# Shaping a minibinder for a VCBS repeat-containing protein

The target is a VCBS repeat-containing protein from Priestia koreensis, possibly just one domain of it.

Target sequence: MSFGKTSKNIVITKNNVELSAYENNGRLMDFILKKGNKKLSFPTWKNVSNPTYSPQLLSEDINNDGLKEVIVILTTGYGSGVLFQEVHVFNENKEGLFDEVKVEDALEIVKDNVKTNLTNSTASIIIGDKDINIDISKFPFDPQRKFENVAFGSITQYKVLNHSLVAEVSATVAPDGGYIGDISILYKLKRGTYQAGKIKFTPTIIK

Its site combines a helical stretch bearing Leu107, Glu108 and Lys111, strands carrying Tyr78, Val82 and Phe84, and a loop running from Arg145 to Ser154. Against this sits a 75-residue minibinder.

Starting design: MKLKDLDALDVAKAFAAKLDNVAGIAYEPPSKSGDDYKSKFYLYLDENGDPENPKLYKLEVIYKDGEFTLKLTKL

Modelled complex:
Amino acid sequence: MSFGKTSKNIVITKNNVELSAYENNGRLMDFILKKGNKKLSFPTWKNVSNPTYSPQLLSEDINNDGLKEVIVILTTGYGSGVLFQEVHVFNENKEGLFDEVKVEDALEIVKDNVKTNLTNSTASIIIGDKDINIDISKFPFDPQRKFENVAFGSITQYKVLNHSLVAEVSATVAPDGGYIGDISILYKLKRGTYQAGKIKFTPTIIK
Amino acid sequence: MKLKDLDALDVAKAFAAKLDNVAGIAYEPPSKSGDDYKSKFYLYLDENGDPENPKLYKLEVIYKDGEFTLKLTKL
């Protein structure tokens, strides 16, 4: 008898960079990233096996140094009202070394930069001296499932926009029907780490 | 480092990192009273190896009167 089935490889190629993984138990795992003679193994990386949410391999200049970074975006979960991504960025130095650069966690950035207040009828989002108030009385969530404060991150997405890495982090006041808008984080490279540059909140529109 | 000074988000991330089935985590800003704190996190767990529509759990990180409590409850 045979336990554990043959896993399929996936292979994604972008600008002489190859990302590969094996499917095992409904997940992509055992990632390998190759560029030239350099090969990096990531045994802890995971991605869902649903091809709609396949790993993304990007080659973009996101710190304006004229060199293209290698950017890997993984999706670790999805569903009604949830989407979880993580990002990995690799810079190449002048000697051709190809190493991962830290990207500050989006929830840490929210913790350090965003203040909130939540009542039964109003959610407040405060970033610096900007205070945005949202009337939640007509939102379609179950009032018995309302959170005690605004929660962040049940949708966390990454993209490259205008040569910058951007995180979009949802703000919600309940598990279903409580989406009130997004925190956008534009990353900048500072002292060898991708850190928050601009942070803004964009409220959703309820009709 | 003392228990009263722990960063609850660091605790939640460390807890989640020890599990092999966490799809993601959401963060709720904490409440504080003196040295006491209570923070809530929403952990989305893949039960039965199904990454679609992970199950929602609440993780509470509580420090009160010298006692540290970590409580995980399925919602």

Every structure and binding outcome here is computed, not measured. Each trial makes substitutions in the working design, the best binder so far, and only an improvement is carried forward. Substituted residues always belong to the binder, and their contact partners to the target.

## The central strand and its surroundings

How would D7E/N21Q/Y42W/L56F change the interaction with the target?

Prediction: It would weaken it. Position 7 loses its salt bridge to the target's Lys111, and Phe56 loses leucine's contact with Pro175. Trp42 keeps Phe147 but lets go of Ala151, while Gln21 only grazes Arg27. Any of these losses could contribute.

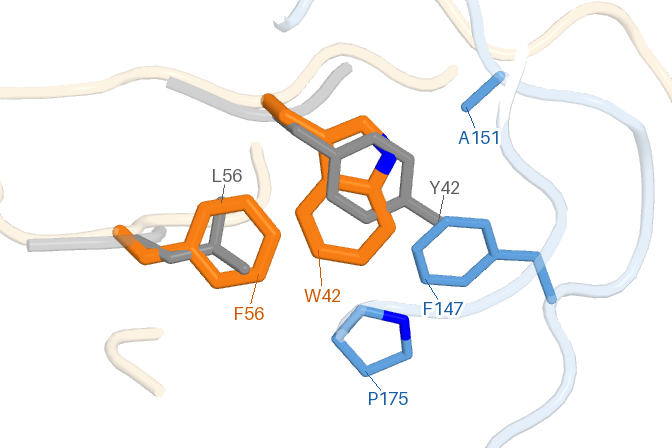
Y42W and L56F near the target's Phe147, Ala151 and Pro175, with old side chains gray, new ones orange and target residues blue. Here and below, any dashes link polar atoms that lie close in one sampled model; a bond that most other predictions lack is treated as absent in the text.

Should K13N/N21E/Y27D/E28S go into the affinity-maturation round?

Prediction: No, it seems to undermine binding badly. Asn13 cannot replace lysine's salt bridge to the target's Glu108. Asp27 keeps the backbone pairing with Phe152 but loses Lys111 and puts a charge against Leu107, probably a poor match. Ser28 trades Glu148 and Asn149 for Val150 and Ala151.

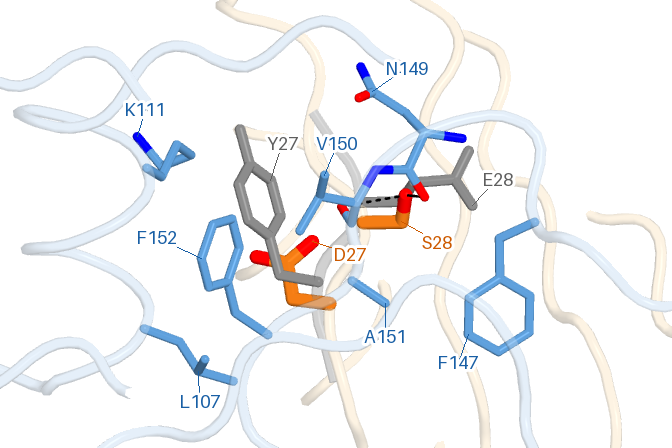
Y27D and E28S with the target's Leu107, Lys111 and Asn149 to Phe152.

Does A26Y/D46Q undermine what the working design already does well?

Prediction: Yes, it does. Alanine touches only the target's Gly153, whereas Tyr26 also reaches Phe84, Ala151 and Ser154. Gln46 reduces a salt bridge with the target's Arg27 to a hydrogen bond. The lost charge pair or crowding by the ring may outweigh the added contact.

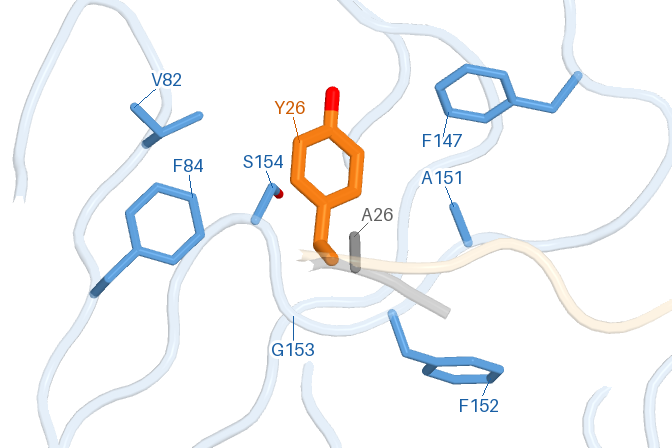
A26Y with the target's Phe84 and Ala151 to Ser154.

Does K13R/A23E damage binding?

Prediction: It doesn't; binding is stable. Arg13 moves the helix's salt bridge from the target's Glu108 to Asp105, and Glu23 adds one with the target's Arg27. Small packing losses elsewhere may offset that gain. The starting sequence remains the working design.

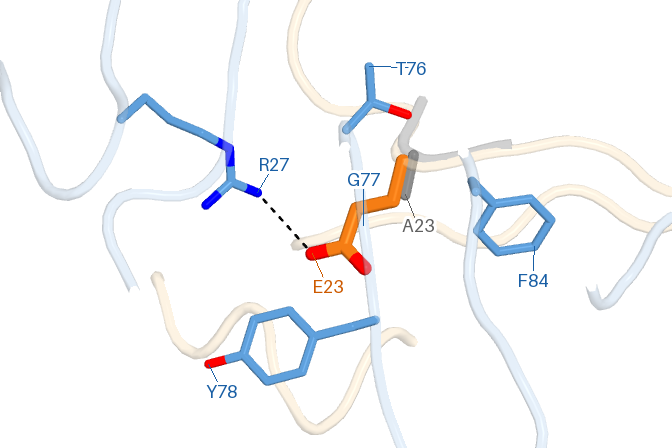
A23E with the target's Arg27, Thr76 and Gly77.

Is the I25W/E28H variant a stronger binder?

Prediction: No, it is much weaker. Trp25, like isoleucine, hardly engages the target, so its bulk may instead strain the binder's fold. His28 leaves the target's Glu148 and Asn149 for Phe147 and Ala151, removing a like-charge pairing with no net benefit.

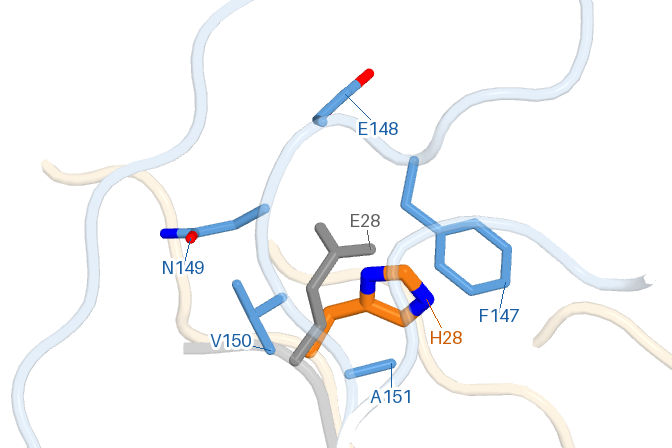
E28H beside the target's loop from Phe147 to Ala151.

What does I25A/E28H/D46N/E52M do to affinity?

Prediction: It lowers it sharply. His28 now hydrogen-bonds to the backbone of the target's Asn149 and Val150, but Asn46 loses Arg27 and Met52 loses Tyr78. Ala25 remains marginal to the interface. Both His28 variants fare badly, though both also change position 25, so the causes cannot be separated.

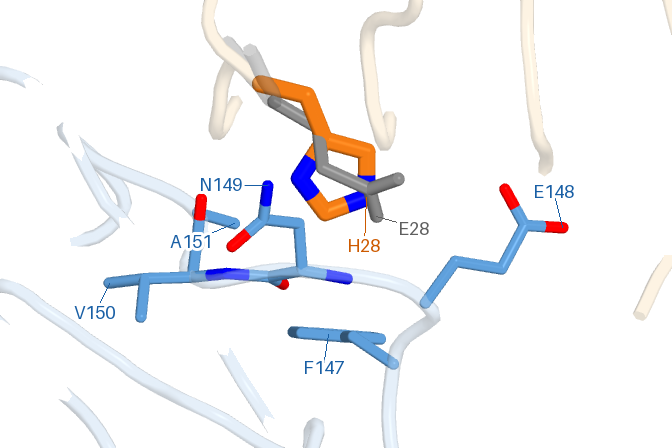
E28H with the target's Phe147, Asn149, Val150 and Ala151.

How would A23Y/A26M/Y27L/Y42F change the interaction?

Prediction: It would weaken it. Leu27 and Phe42 preserve their predecessors' contacts, Tyr23 adds the target's Gly77 and Phe84, and Met26 spreads across Phe147, Ala151, Phe152 and Ser154. Yet the binder's Lys13 loses its salt bridge. Extra bulk on the strand may disturb how the rest sits.

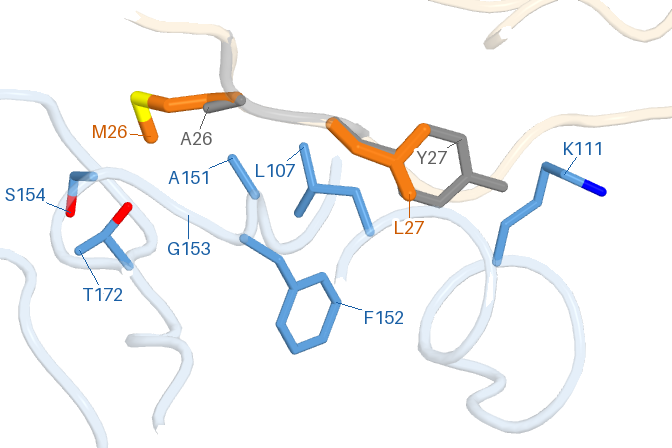
Y27L and A26M with the target's Leu107, Lys111, Ala151 and Phe152.

## The binder's helix and the flanking contacts

Should L9N/K13N/Y42D/N53S go into the affinity-maturation round?

Prediction: No, binding seems to fall steeply. Asn9 gains a hydrogen bond to the target's Glu108 but abandons Leu107, and Asn13 forfeits the salt bridge. Asp42 scarcely reaches Phe147 and Ala151, nonpolar partners better suited to a ring. Ser53 keeps only the backbone bond to Tyr78.

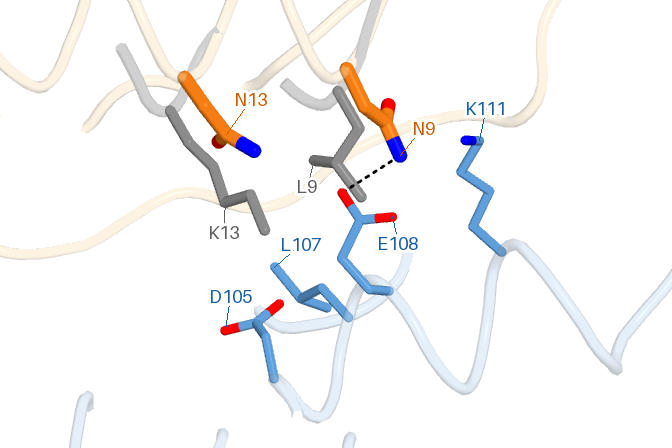
L9N and K13N facing the target's Asp105, Leu107, Glu108 and Lys111.

Does L9Q/P29A/E52L/N53F undermine the working design?

Prediction: No, it keeps pace. Gln9 gives up the target's Leu107 and Lys111 but hydrogen-bonds to Asp105. Ala29, which has the backbone NH that proline lacks, pairs with Val150. Leu52 and Phe53 shift from Tyr78 toward Ser80. The new bonds plausibly balance the losses.

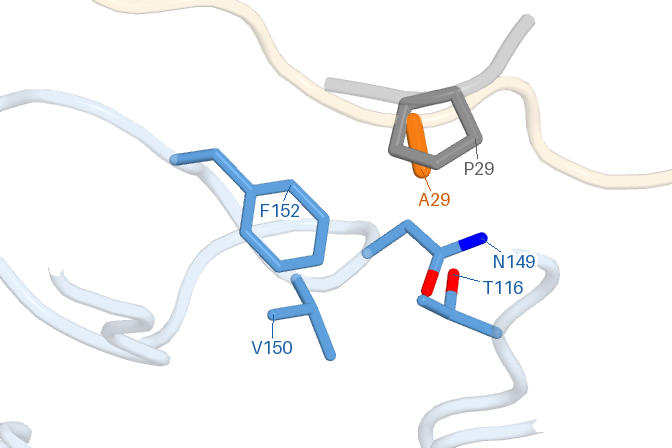
P29A with the target's Thr116, Asn149, Val150 and Phe152.

Does D7E/N21K/G24M/Y42F damage binding?

Prediction: It does, severely. Glu7 retains the bridge to the target's Lys111, Phe42 keeps its packing, and Lys21 finds no steady partner. Met24 reaches Leu107 where glycine only brushed Phe84, and the neighboring binder residue Ala23 loses its backbone bond to Thr76. A large side chain here may displace the strand.

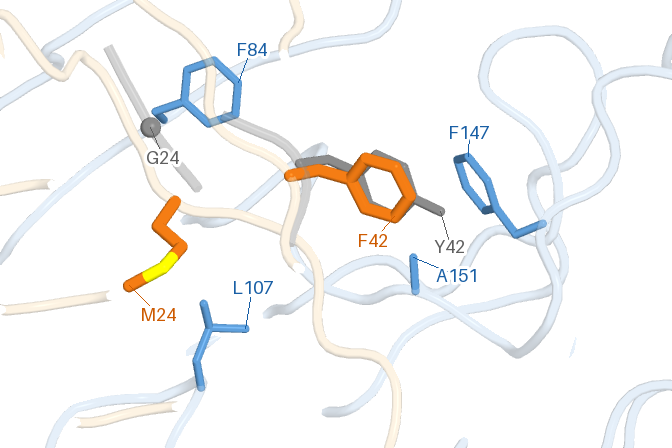
Y42F and G24M with the target's Phe84, Leu107, Phe147 and Ala151.

Is the L9N/N21D variant a stronger binder?

Prediction: No, it is weaker. Position 21 has no steady contact before or after, which points toward position 9. Asparagine swaps leucine's packing on the target's Leu107, Glu108 and Lys111 for a hydrogen bond to Glu108. Unlike the longer glutamine, it makes no bond to Asp105.

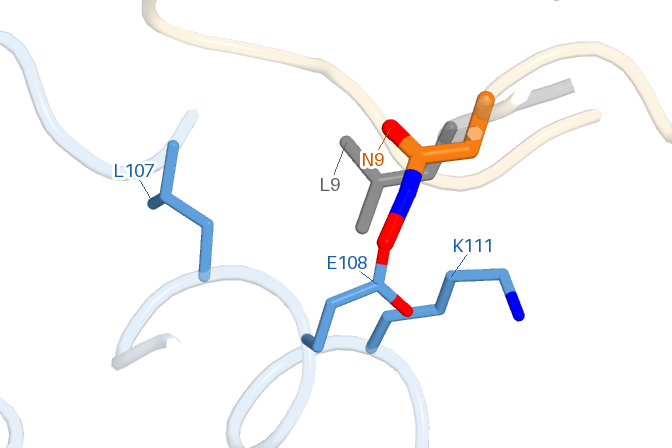
L9N against the target's Leu107, Glu108 and Lys111.

What does L9D/A26Y do to affinity?

Prediction: It lowers it greatly. Asp9 forms a salt bridge with the target's Lys111, but loses Leu107 and sits near the like charge of Glu108. Tyr26 again widens alanine's footprint, this time including Phe147. Repulsion and crowding are both plausible costs. The working design is still the starting sequence.

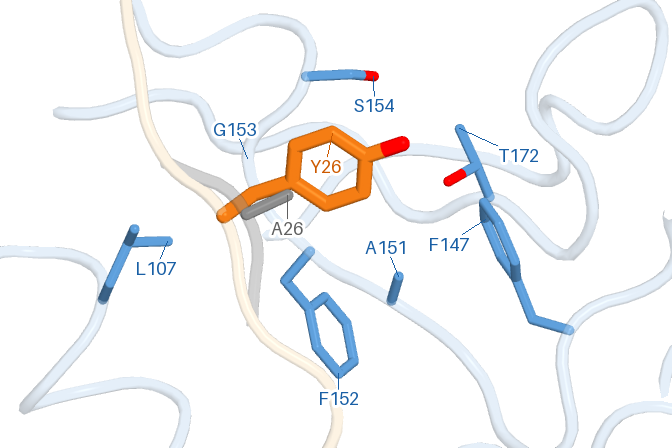
A26Y with the target's Phe147 and Ala151 to Ser154.

## The strand pairing and the neighboring sheet

How would K13R/A23L/I25M/Y27A change the interaction?

Prediction: It would strengthen it, and this becomes the working design. Arg13 bridges to the target's Asp105 instead of Glu108, Leu23 trades a backbone bond to Thr76 for packing on Val82, and Met25 stays peripheral. Ala27 sheds tyrosine's contacts with Leu107 and Lys111 but keeps the backbone pairing with Phe152.

The binder shifts, and its Glu28 gains hydrogen bonds to the backbone of the target's Glu148 and Asn149. Removing the ring may let the strand settle better, although no substitution is tested alone.

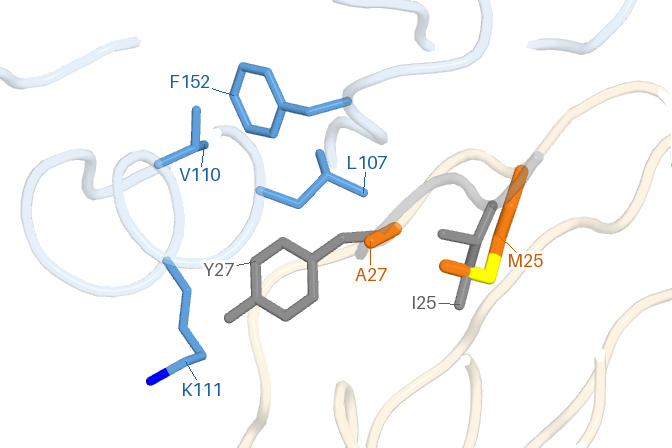
Y27A and I25M near the target's Leu107, Lys111 and Phe152.

Should Y42W/P51K go into the affinity-maturation round?

Prediction: Yes, it seems to boost binding, and both substitutions join the working design. Trp42 keeps the target's Phe147 and drops Ala151. Lys51 preserves proline's packing on Tyr78 and backbone bond to Ser80. These contacts do not explain the gain. Y42W also appeared in a weaker variant, so its effect may depend on context.

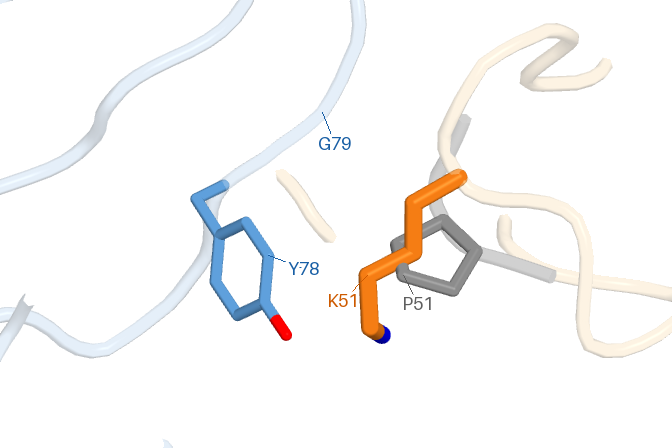
P51K beside the target's Tyr78 and Gly79.

Does D7E/R13K/A26P/Y44K undermine the working design?

Prediction: Yes, heavily. Glu7 and Lys13 maintain the existing salt bridges. Pro26 loses the target's Ala151, and proline generally fits strands poorly. Lys44 hydrogen-bonds to Ser154 and the Pro175 backbone, but replaces a ring with a charged chain beside nonpolar Val82. These last two substitutions are the likelier causes.

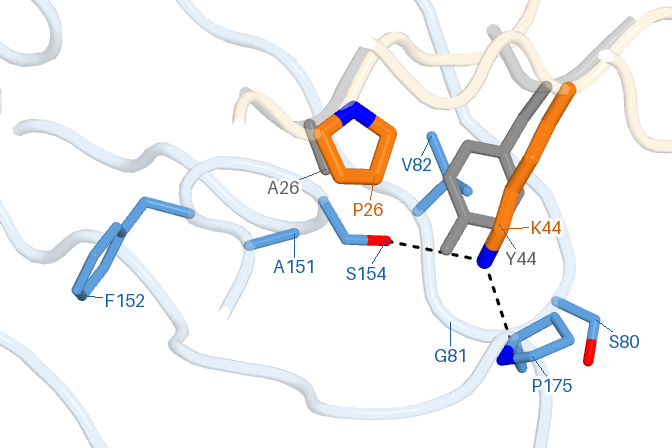
Y44K and A26P with the target's Val82, Ala151, Ser154 and Pro175.

Does G24A/L56F damage binding?

Prediction: It does; binding suffers. Ala24 packs against the target's Val82 and Ser154, where glycine made only glancing contact. Phe56 keeps leucine's partners, Phe147 and Pro175, while the binder's Asp7 loses its salt bridge. Both positions may have little room to spare.

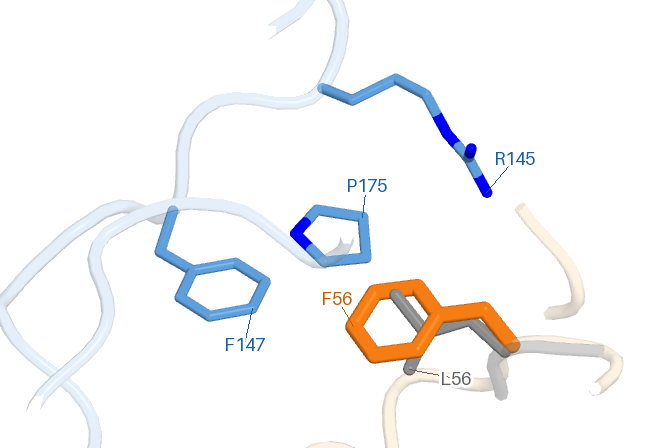
L56F with the target's Arg145, Phe147 and Pro175.

Is the L23M/M25L variant a stronger binder?

Prediction: No, it binds about as well. In the working design Leu23 now rests on the target's Tyr78; methionine keeps that contact and adds Phe84. Leu25 remains at the margin. Both swaps conserve nonpolar character and rough size, which may be why little changes.

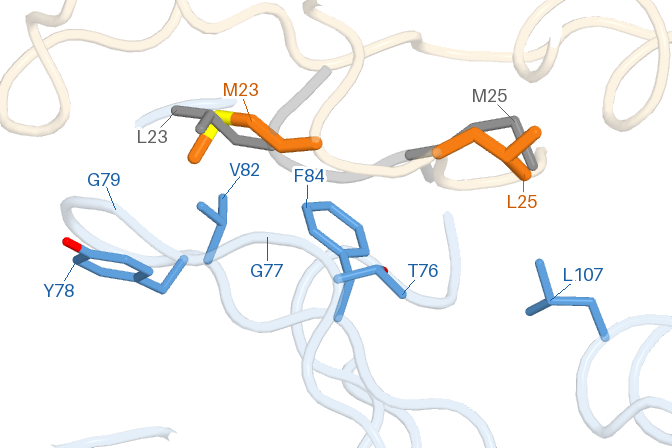
L23M and M25L near the target's Tyr78, Val82, Phe84 and Leu107.

What does P30E/Y44N/E52Y/L75I do to affinity?

Prediction: It lowers it. Glu30 loses proline's packing on the target's Lys111, Asn44 keeps Val82 but loses Ser154, and Ile75 leaves Arg145. Tyr52 gains contact with Gly79 and Ser80, apparently too little to compensate.

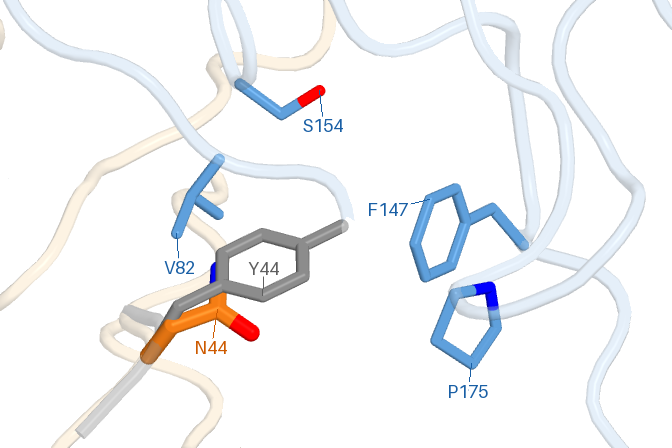
Y44N with the target's Val82, Phe147, Ser154 and Pro175.

## What the target wants from a binder

The best design overall carries K13R/A23L/I25M/Y27A/Y42W/P51K. It is predicted to bind better than the start, with a confidently modelled interface.

Final design: MKLKDLDALDVARAFAAKLDNVLGMAAEPPSKSGDDYKSKFWLYLDENGDKENPKLYKLEVIYKDGEFTLKLTKL

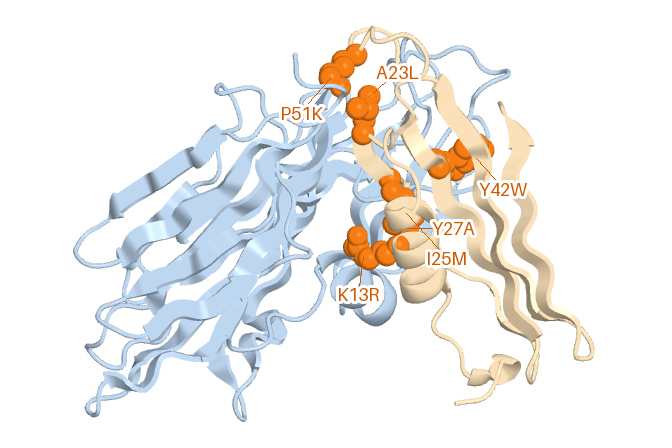
The final complex, with the target pale blue, the binder pale orange and side chains that differ from the start as orange spheres.

The predictions favor a slim binder strand paired with the backbone of the target's Phe152: glycine at 24, alanine at 26 and 27, and medium nonpolar side chains at 23 and 25. Next to it, the binder's Glu28 hydrogen-bonds to the backbone of the target's Glu148 and Asn149, and every variant replacing it scores far lower in predicted binding.

Around that strand, they favor binder aromatics at 42 and 44, facing the target's Phe147 and Val82, and leucine at 56 against Pro175. The binder's Leu9 covers the target's Leu107, though glutamine is tolerated in one combination. Salt bridges link the binder's Asp7, Arg13 and Lys40 to the target's Lys111, Asp105 and Glu148, respectively, while the binder's Lys51 holds Tyr78 and Ser80.

Because substitutions come in groups, the cautions are inferences. The predictions lean against enlarging binder positions 24, 26 or 56, placing short polar side chains at 9, 42 or 44, and removing the positive charge at 13. At this site, touching more of the target does not by itself improve predicted binding.